# Tuning a minibinder against a transcription activator effector binding protein

A surface that mixes aromatic rings and prolines with charged side chains poses a double problem. A binder has to cover the nonpolar patches closely, yet any charge it shields from water along the way needs a suitable partner. The largely helical site considered here, on a transcription activator effector binding protein from Alcanivoracaceae, is such a surface.

The target sequence, which may be one domain of the protein: MTEPRVVKQPGRIIAGIQIRTSNELEMRPDDARIPRLWQSFESEKLNEVIPDKAAGSPVYGVYTEYSNGVDGEYSVLAGVEVTDEAKVPEDYVTAVLNAGDYLVFEGQGQLDKIVPETWARVWAYFESADAPERTFETDYEIYESTDKVTLYVGIR

The starting design, a 91-residue minibinder: SEDFVLRQKIFFDLVEDLADILGIEDPFKRFIAARQAAPYMKRFFEEVREKFGPGVDDPEVLKKLLEENPEAKKEAINILYEYFLEQKRNQ

Predicted starting complex, target first:
């Protein structure tokens, strides 16, 4: 069993569309907001149309503005990396991914199956007393291809 | 926990099967469909318990039932299909 590796990541600027939610809301079909976020991202073709997209940027899902760790509210941004925040139209939202140390969890296979499976591995790992402390500043998903997701979980 | 992980796997395996039935081939659209299904997971396991009995609260029992009984698998997929229809009506 391979332990997740720690990597140092630079800061990045991600631009896209954002919602505010909580795990409580996301467990209720009538209240969940993340599904509509991704539906809008796809239908508006944001992977293709966001100005100043960094060359080769994957699609990002960014989790920020945690009010109380896993128990509180948080923001979710669906977007792409941009090089200059000033060139992004105001109708898009930007988020800065903190530079720092991250635990990396990789999933390979069909995205609809591996994304929840990879998050489940994150949750199981952090149940251990040996796990490092999460920052709850920025966490993110990278969709590098049609069959791979990589999760970056900020740690102290 | 191991039970939570196995329940998620069972659920999303069936979501994948439904996407195949619905002819959704684009990987990102399949990802979106799974995101749309995810909020129904608690209701799904409540409904499978009602349909198949309390023994399926053990996900290993549910897994084996779905693997060995095509009619049970069909009924489980039909539950998910009703969620898909509910989502379409609310859009």
């Amino acid at each position: 069993m391979t332990e997740p590796r720690v990597v140092k990541q630079p800061g990045r600027i991600i631009a896209g569309i954002q919602i505010r939610t909580s795990n409580e809301l996301e467990m209720r079909p009538d209240d969940a907001r993340i599904p509509r976020l991704w539906q809008s991202f796809e239908s508006e073709k944001l992977n293709e149309v966001i100005p100043d997209k960094a060359a080769g940027s994957p699609v990002y899902g960014v989790y920020t503005e945690y009010s109380n760790g896993v128990d509180g509210e948080y923001s979710v941004l669906a977007g792409v990396e941009v090089t200059d925040e000033a060139k992004v139209p105001e109708d898009y939202v930007t988020a800065v991914l903190n530079a720092g140390d991250y635990l990396v969890f990789e999933g390979q296979g069909q995205l609809d199956k591996i994304v929840p499976e990879t998050w489940a591995r994150v949750w199981a790992y952090f149940e251990s007393a040996d796990a490092p402390e999460r920052t709850f500043e920025t966490d993110y998903e990278i969709y590098e291809s049609t069959d791979k997701v990589t999760l970056y979980v900020g740690i102290r | 926990s191991e039970d939570f992980v196995l329940r998620q796997k069972i659920f999303f395996d069936l979501v994948e099967d439904l996407a195949d039935i619905l002819g959704i081939e684009d990987p990102f659209k399949r990802f979106i469909a799974a995101r749309q299904a995810a909020p129904y997971m608690k209701r799904f396991f409540e409904e499978v318990r009602e349909k198949f009995g309390p023994g399926v609260d053990d996900p290993e029992v549910l897994k084996k039932l779905l693997e060995e009984n095509p009619e049970a698998k069909k009924e489980a997929i039909n539950i998910l299909y009703e969620y898909f229809l509910e989502q379409k009506r609310n859009q």

All structures and outcomes here were computed, and none was checked by experiment.

At the start, binder helix 1 lay along the target from Q110 to W123, while binder helix 2 covered the area around target W38 and reached the neighboring loops. Each variant carried one mutation in the binder and was compared with the reference, meaning the best design up to that point.

## 1. K29M

Binder K29, on helix 2, only grazed target E42. With methionine in its place, the variant ranked worse and was set aside. M29 made no lasting contact with the target, so the mutation probably left a nonpolar side chain in water with nothing to pack against.

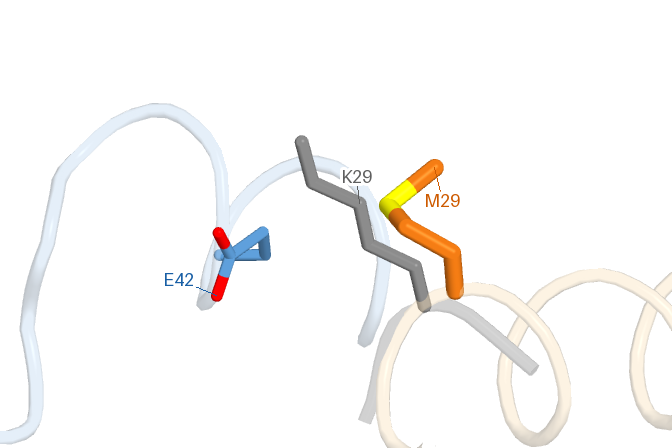
K29M beside target E42, with the old side chain in gray, the new one in orange and the target in blue. In every panel, a dashed line is a polar contact in that particular model; the text counts only contacts that most of the models share.

## 2. R35N

Binder R35, on helix 2, lay against target I34 and W38, formed a salt bridge with E141 and hydrogen-bonded to Y143. Asparagine left predicted binding essentially unchanged, and the reference stayed. N35 gave up those contacts and rested on target P35, while binder F4 and V5 picked up target A120. The arginine's polar bonds may have done little more than repay the cost of immobilizing and desolvating it.

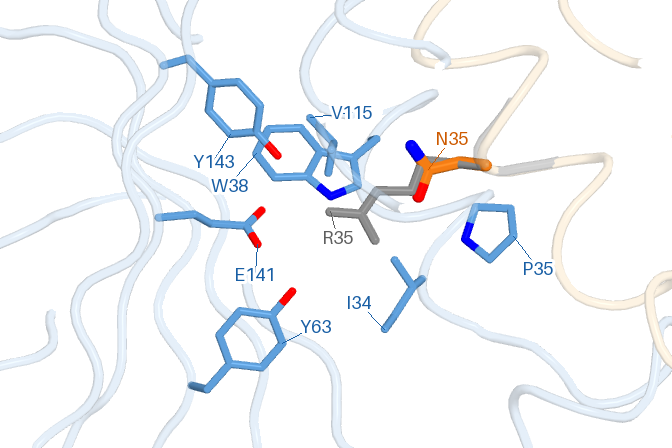
R35N among target I34, P35, W38, E141 and Y143.

## 3. P27Y

Tyrosine replaced binder P27, which sat against target T146 near the beginning of helix 2. The variant ranked far worse and was dropped. It could not be placed reliably on the target, so there were no new contacts to interpret. Proline restricts the backbone and often suits a helix's first turn; losing that restraint or adding a bulky ring could have been responsible.

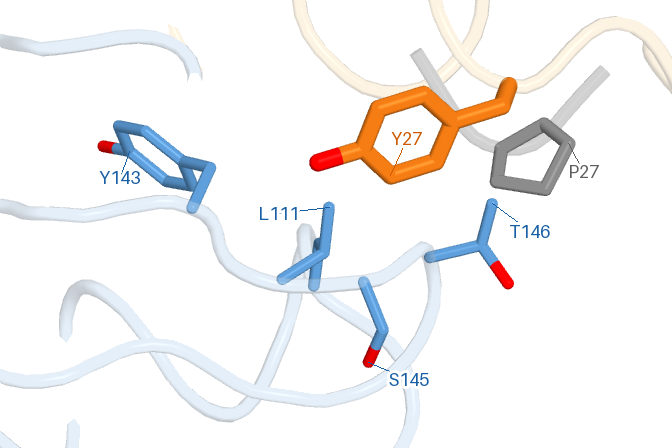
P27Y, laid onto the reference pose, with target L111, Y143, S145 and T146.

## 4. N78K

Binder N78, on helix 4, had no persistent contact with the target and was changed to lysine. The two designs ranked about equally, so asparagine stayed. K78 did not engage the target either, which probably explains why the added charge mattered little. Elsewhere, binder Q8 gained packing against target P116 without evident benefit.

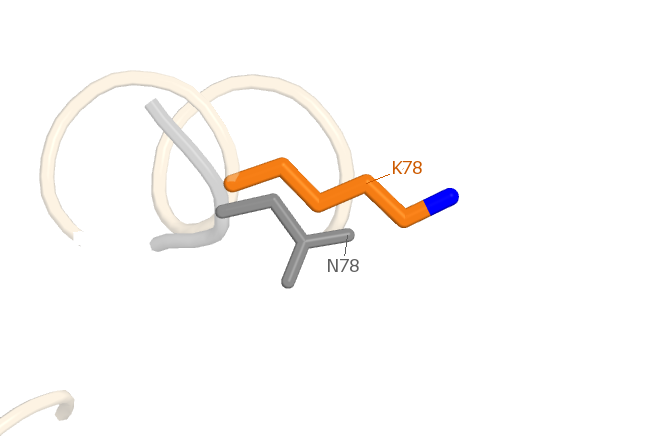
N78K, with no target residue near enough to be drawn.

## 5. R35T

Threonine took the place of binder R35, the residue that touched target I34 and W38 and made polar bonds to E141 and Y143. Predicted binding improved, and this variant became the reference. T35 only brushed target P35 and W38, and binder P39 lost its contact with target P35.

The contacts alone do not explain the gain. Since asparagine had been neutral, removing the arginine was apparently not enough; threonine's compact, partly nonpolar shape may have suited the space beside the target's rings.

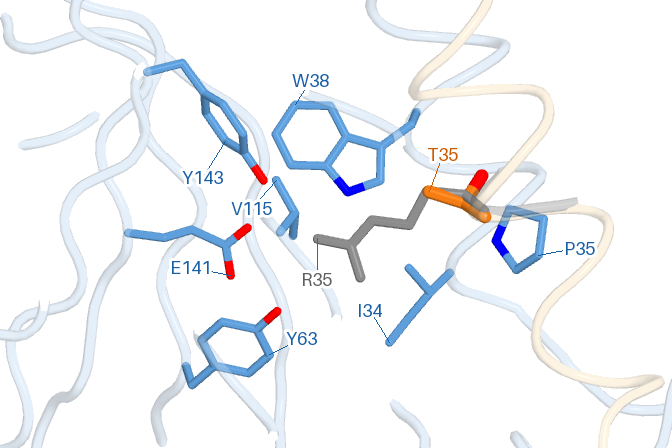
R35T with target I34, P35, W38, E141 and Y143.

## 6. F12D

On helix 1, the ring of binder F12 rested on target P116. Mutation to aspartate was computed to be strongly unfavorable and was not kept. D12 still touched P116 and also met target K113, but its carboxylate lay close to target E117. Aromatic rings pack well against proline, and the variant probably suffered both from losing that pairing and from bringing two negative charges together.

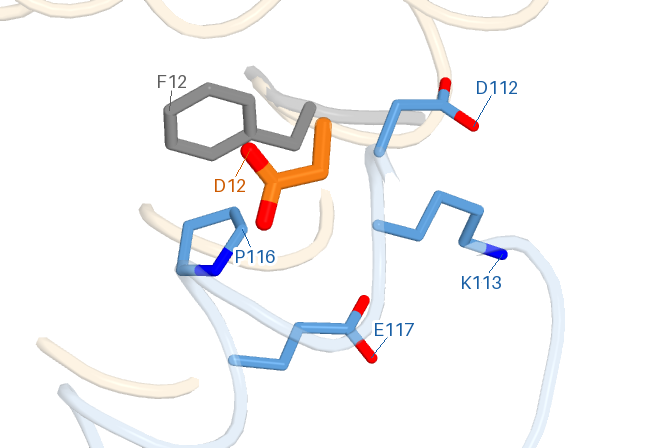
F12D facing target D112, K113, P116 and E117.

## 7. F28M

Binder F28, on helix 2, nestled against target W38, F41 and E42. The methionine variant was predicted to bind worse, so phenylalanine remained. M28 kept only the contact with E42, losing both aromatic partners. Hydrophobicity alone seemed insufficient here, as a flexible chain offers less flat surface than a rigid ring.

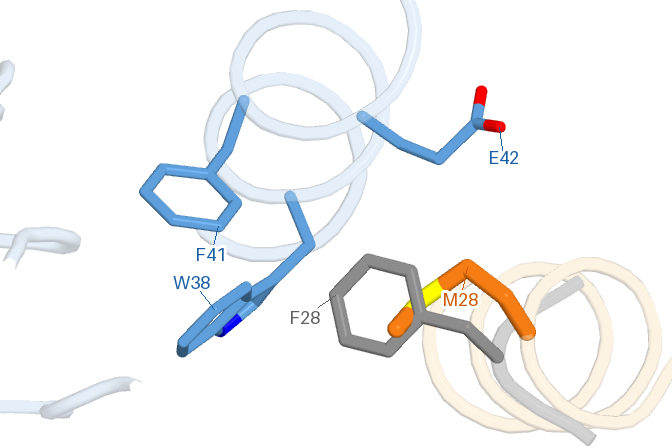
F28M next to target W38, F41 and E42.

## 8. K29Y

Binder K29, with its glancing contact to target E42, was exchanged for tyrosine. Predicted binding was reduced, and the reference stood. Y29 did pack against E42, and binder F31 gained contact with target L111, yet the extra packing brought no net benefit. Together with K29M, this suggested that the position disfavors largely nonpolar side chains.

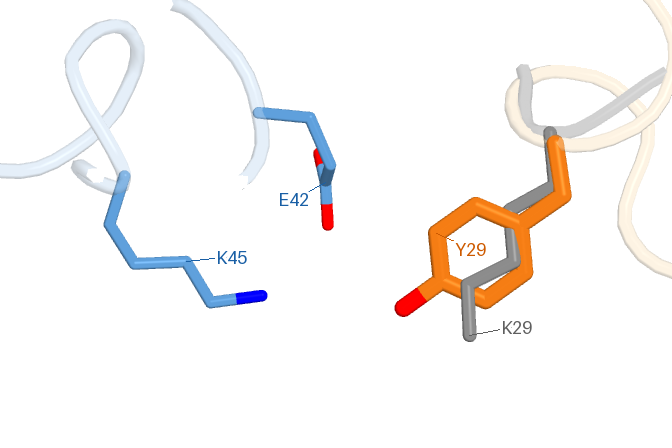
K29Y near target E42 and K45.

## 9. P27K

Lysine was substituted for binder P27, the neighbor of target T146. This variant ranked far below the reference and was discarded. No trustworthy bound arrangement emerged. A flexible, charged residue had now fared as poorly as an aromatic one, which pointed toward the loss of proline as the shared cause.

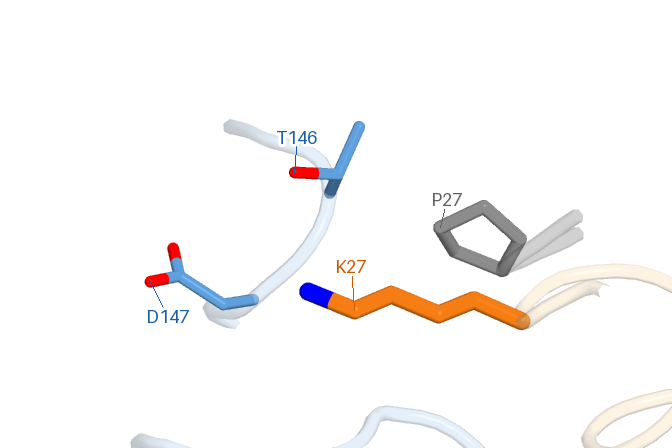
P27K with target T146 and D147.

## 10. T35W

Binder T35, in light contact with target P35 and W38, was enlarged to tryptophan. The mutation was computed to be unfavorable, and threonine was retained. W35 packed against target I34, P35 and W38, while binder F31 gained target L111. More contact thus came with a poorer rank, perhaps because fitting the large ring strained the surrounding interface.

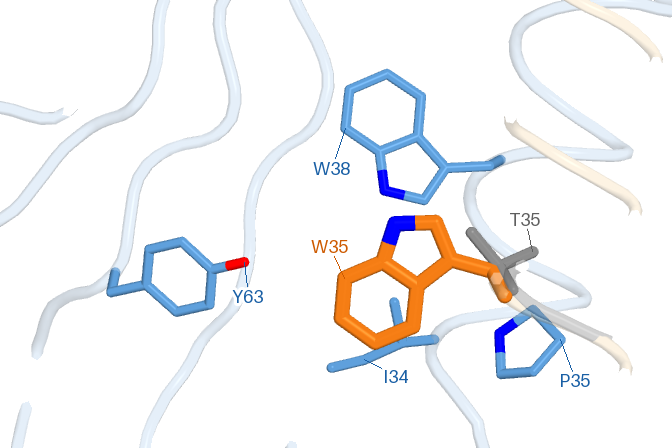
T35W among target I34, P35, W38 and Y63.

## 11. P27I

Binder P27, resting on target T146, became isoleucine. Predicted binding was greatly reduced, so proline stayed. The variant's position on the target was too uncertain for contacts to be assigned. With aromatic, charged and aliphatic replacements all faring badly, proline's compact ring or its hold on the backbone was the likeliest requirement.

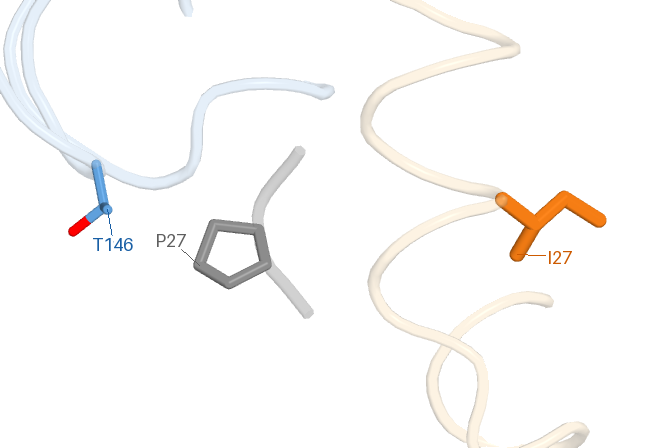
P27I, superimposed on the reference pose, beside target T146.

## 12. P39L

Farther along helix 2, binder P39 fitted against the target loop residues P29 and A32. Leucine there ranked far worse and was not adopted. The prediction gave no dependable complex, leaving the cause open. Leucine may have been too large for the space against the loop, or it may have removed a proline-induced bend that helped the helix follow the target.

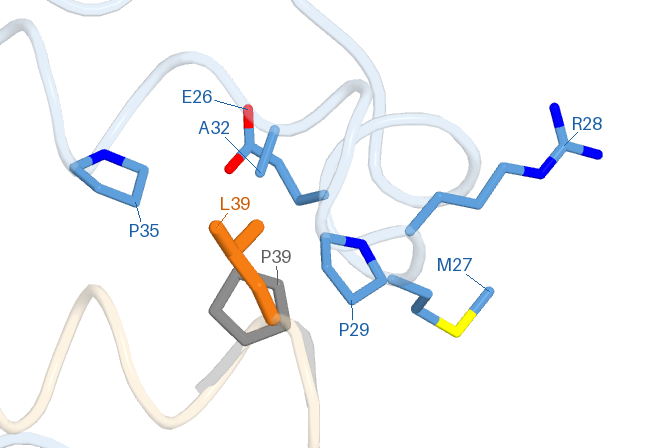
P39L, placed on the reference pose, with target E26, M27, R28, P29, A32 and P35.

## 13. I32K

Binder I32, on helix 2, packed against target W38, Q39 and E42 and was mutated to lysine. The variant was predicted to bind far worse, and the reference was kept. No binding mode could be assigned with confidence. Although lysine might in principle pair with E42, losing a branched hydrophobic group and putting a charge beside W38 probably cost much more.

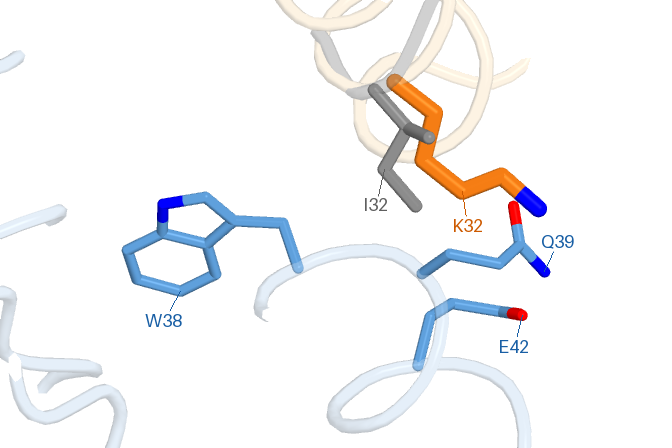
I32K, overlaid on the reference pose, with target W38, Q39 and E42.

## 14. Q8V

Binder Q8, on helix 1, hydrogen-bonded to the backbone of target P116. With valine there, the variant ranked better, making R35T+Q8V the reference. V8 packed against target P116, E117 and A120, and binder K9 also came to touch E117. A surface hydrogen bond competes with water and often yields little, so covering this patch with a small nonpolar side chain was plausibly the better trade.

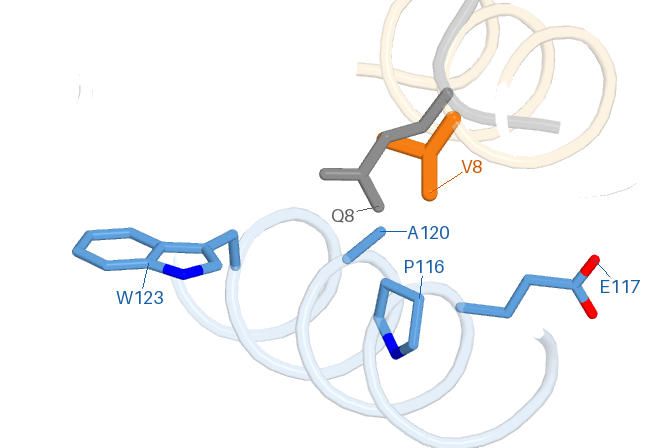
Q8V against target P116, E117, A120 and W123.

## 15. K29E

Glutamate reversed the charge of binder K29, at the fringe of target E42. Predicted binding was about the same, and the mutation was not carried forward. E29 had no stable partner on the target. Attraction to E42 therefore seemed unimportant: either charge served, whereas methionine and tyrosine had ranked worse, as might be expected at a position facing water.

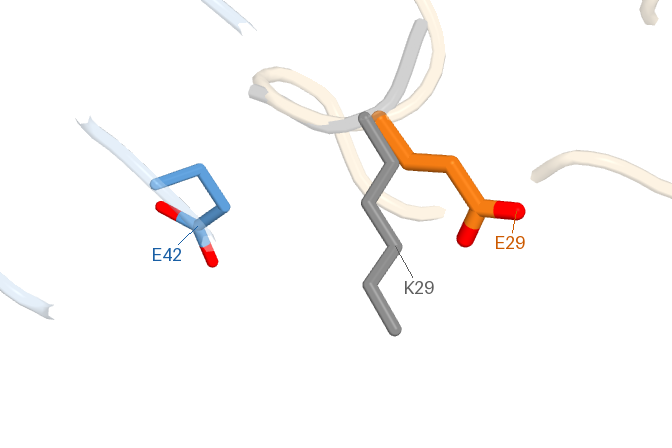
K29E beside target E42.

## 16. E16S

Binder E16, on helix 1, leaned on target Q110 and held its negative charge near target D112. Shortening it to serine was computed to be favorable, and the variant became the reference. S16 hydrogen-bonded to D112 and packed against target K113, while binder K9 lost its contact with target E117. The likely benefit was that a neutral hydroxyl turned a repulsion into a hydrogen bond.

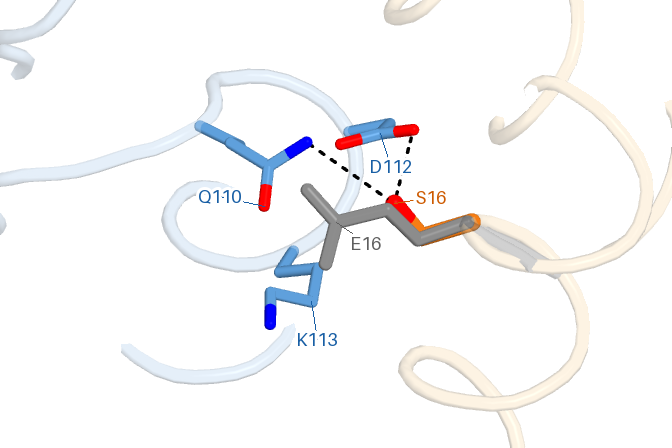
E16S with target Q110, D112 and K113.

## The resulting design

The best design overall was Q8V+E16S+R35T, which ranked far better than the start and had a confidently predicted interface.

Its sequence: SEDFVLRVKIFFDLVSDLADILGIEDPFKRFIAATQAAPYMKRFFEEVREKFGPGVDDPEVLKKLLEENPEAKKEAINILYEYFLEQKRNQ

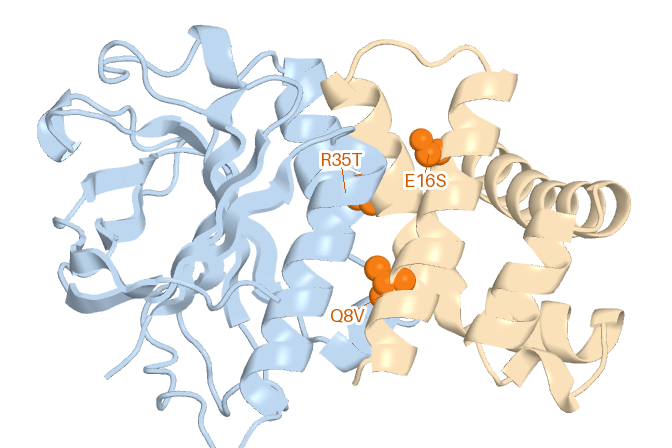
The whole final complex, with the target in pale blue, the binder in pale orange and the side chains of Q8V+E16S+R35T as orange spheres.

## What this target wants from a binder

The predictions favored a hydrophobic face on binder helix 2, with F28, F31 and I32 gathered around target W38. Position 28 preferred an aromatic ring to methionine, and position 32 strongly preferred isoleucine to lysine. Binder P27 and P39 flanked this face and tolerated none of the replacements tried, while compact threonine did best at position 35.

On binder helix 1, the predictions favored valine at 8 and phenylalanine at 12 over target P116, with a small hydrogen-bond donor at 16 facing target D112. The modelled interface also included binder F4 on target A120 and W123, and salt bridges from binder D13 to target K113 and from binder R30 to target D112. Like F31, those binder residues were never varied, so their importance was untested.

The changes to avoid, by these predictions, were removing either interface proline, putting charge into the nonpolar contacts, placing carboxylates at binder positions 12 or 16, and using a bulky ring at 35 or a largely nonpolar residue at 29. Side chains that matched the local shape and charge tended to rank above those that simply touched more of the target.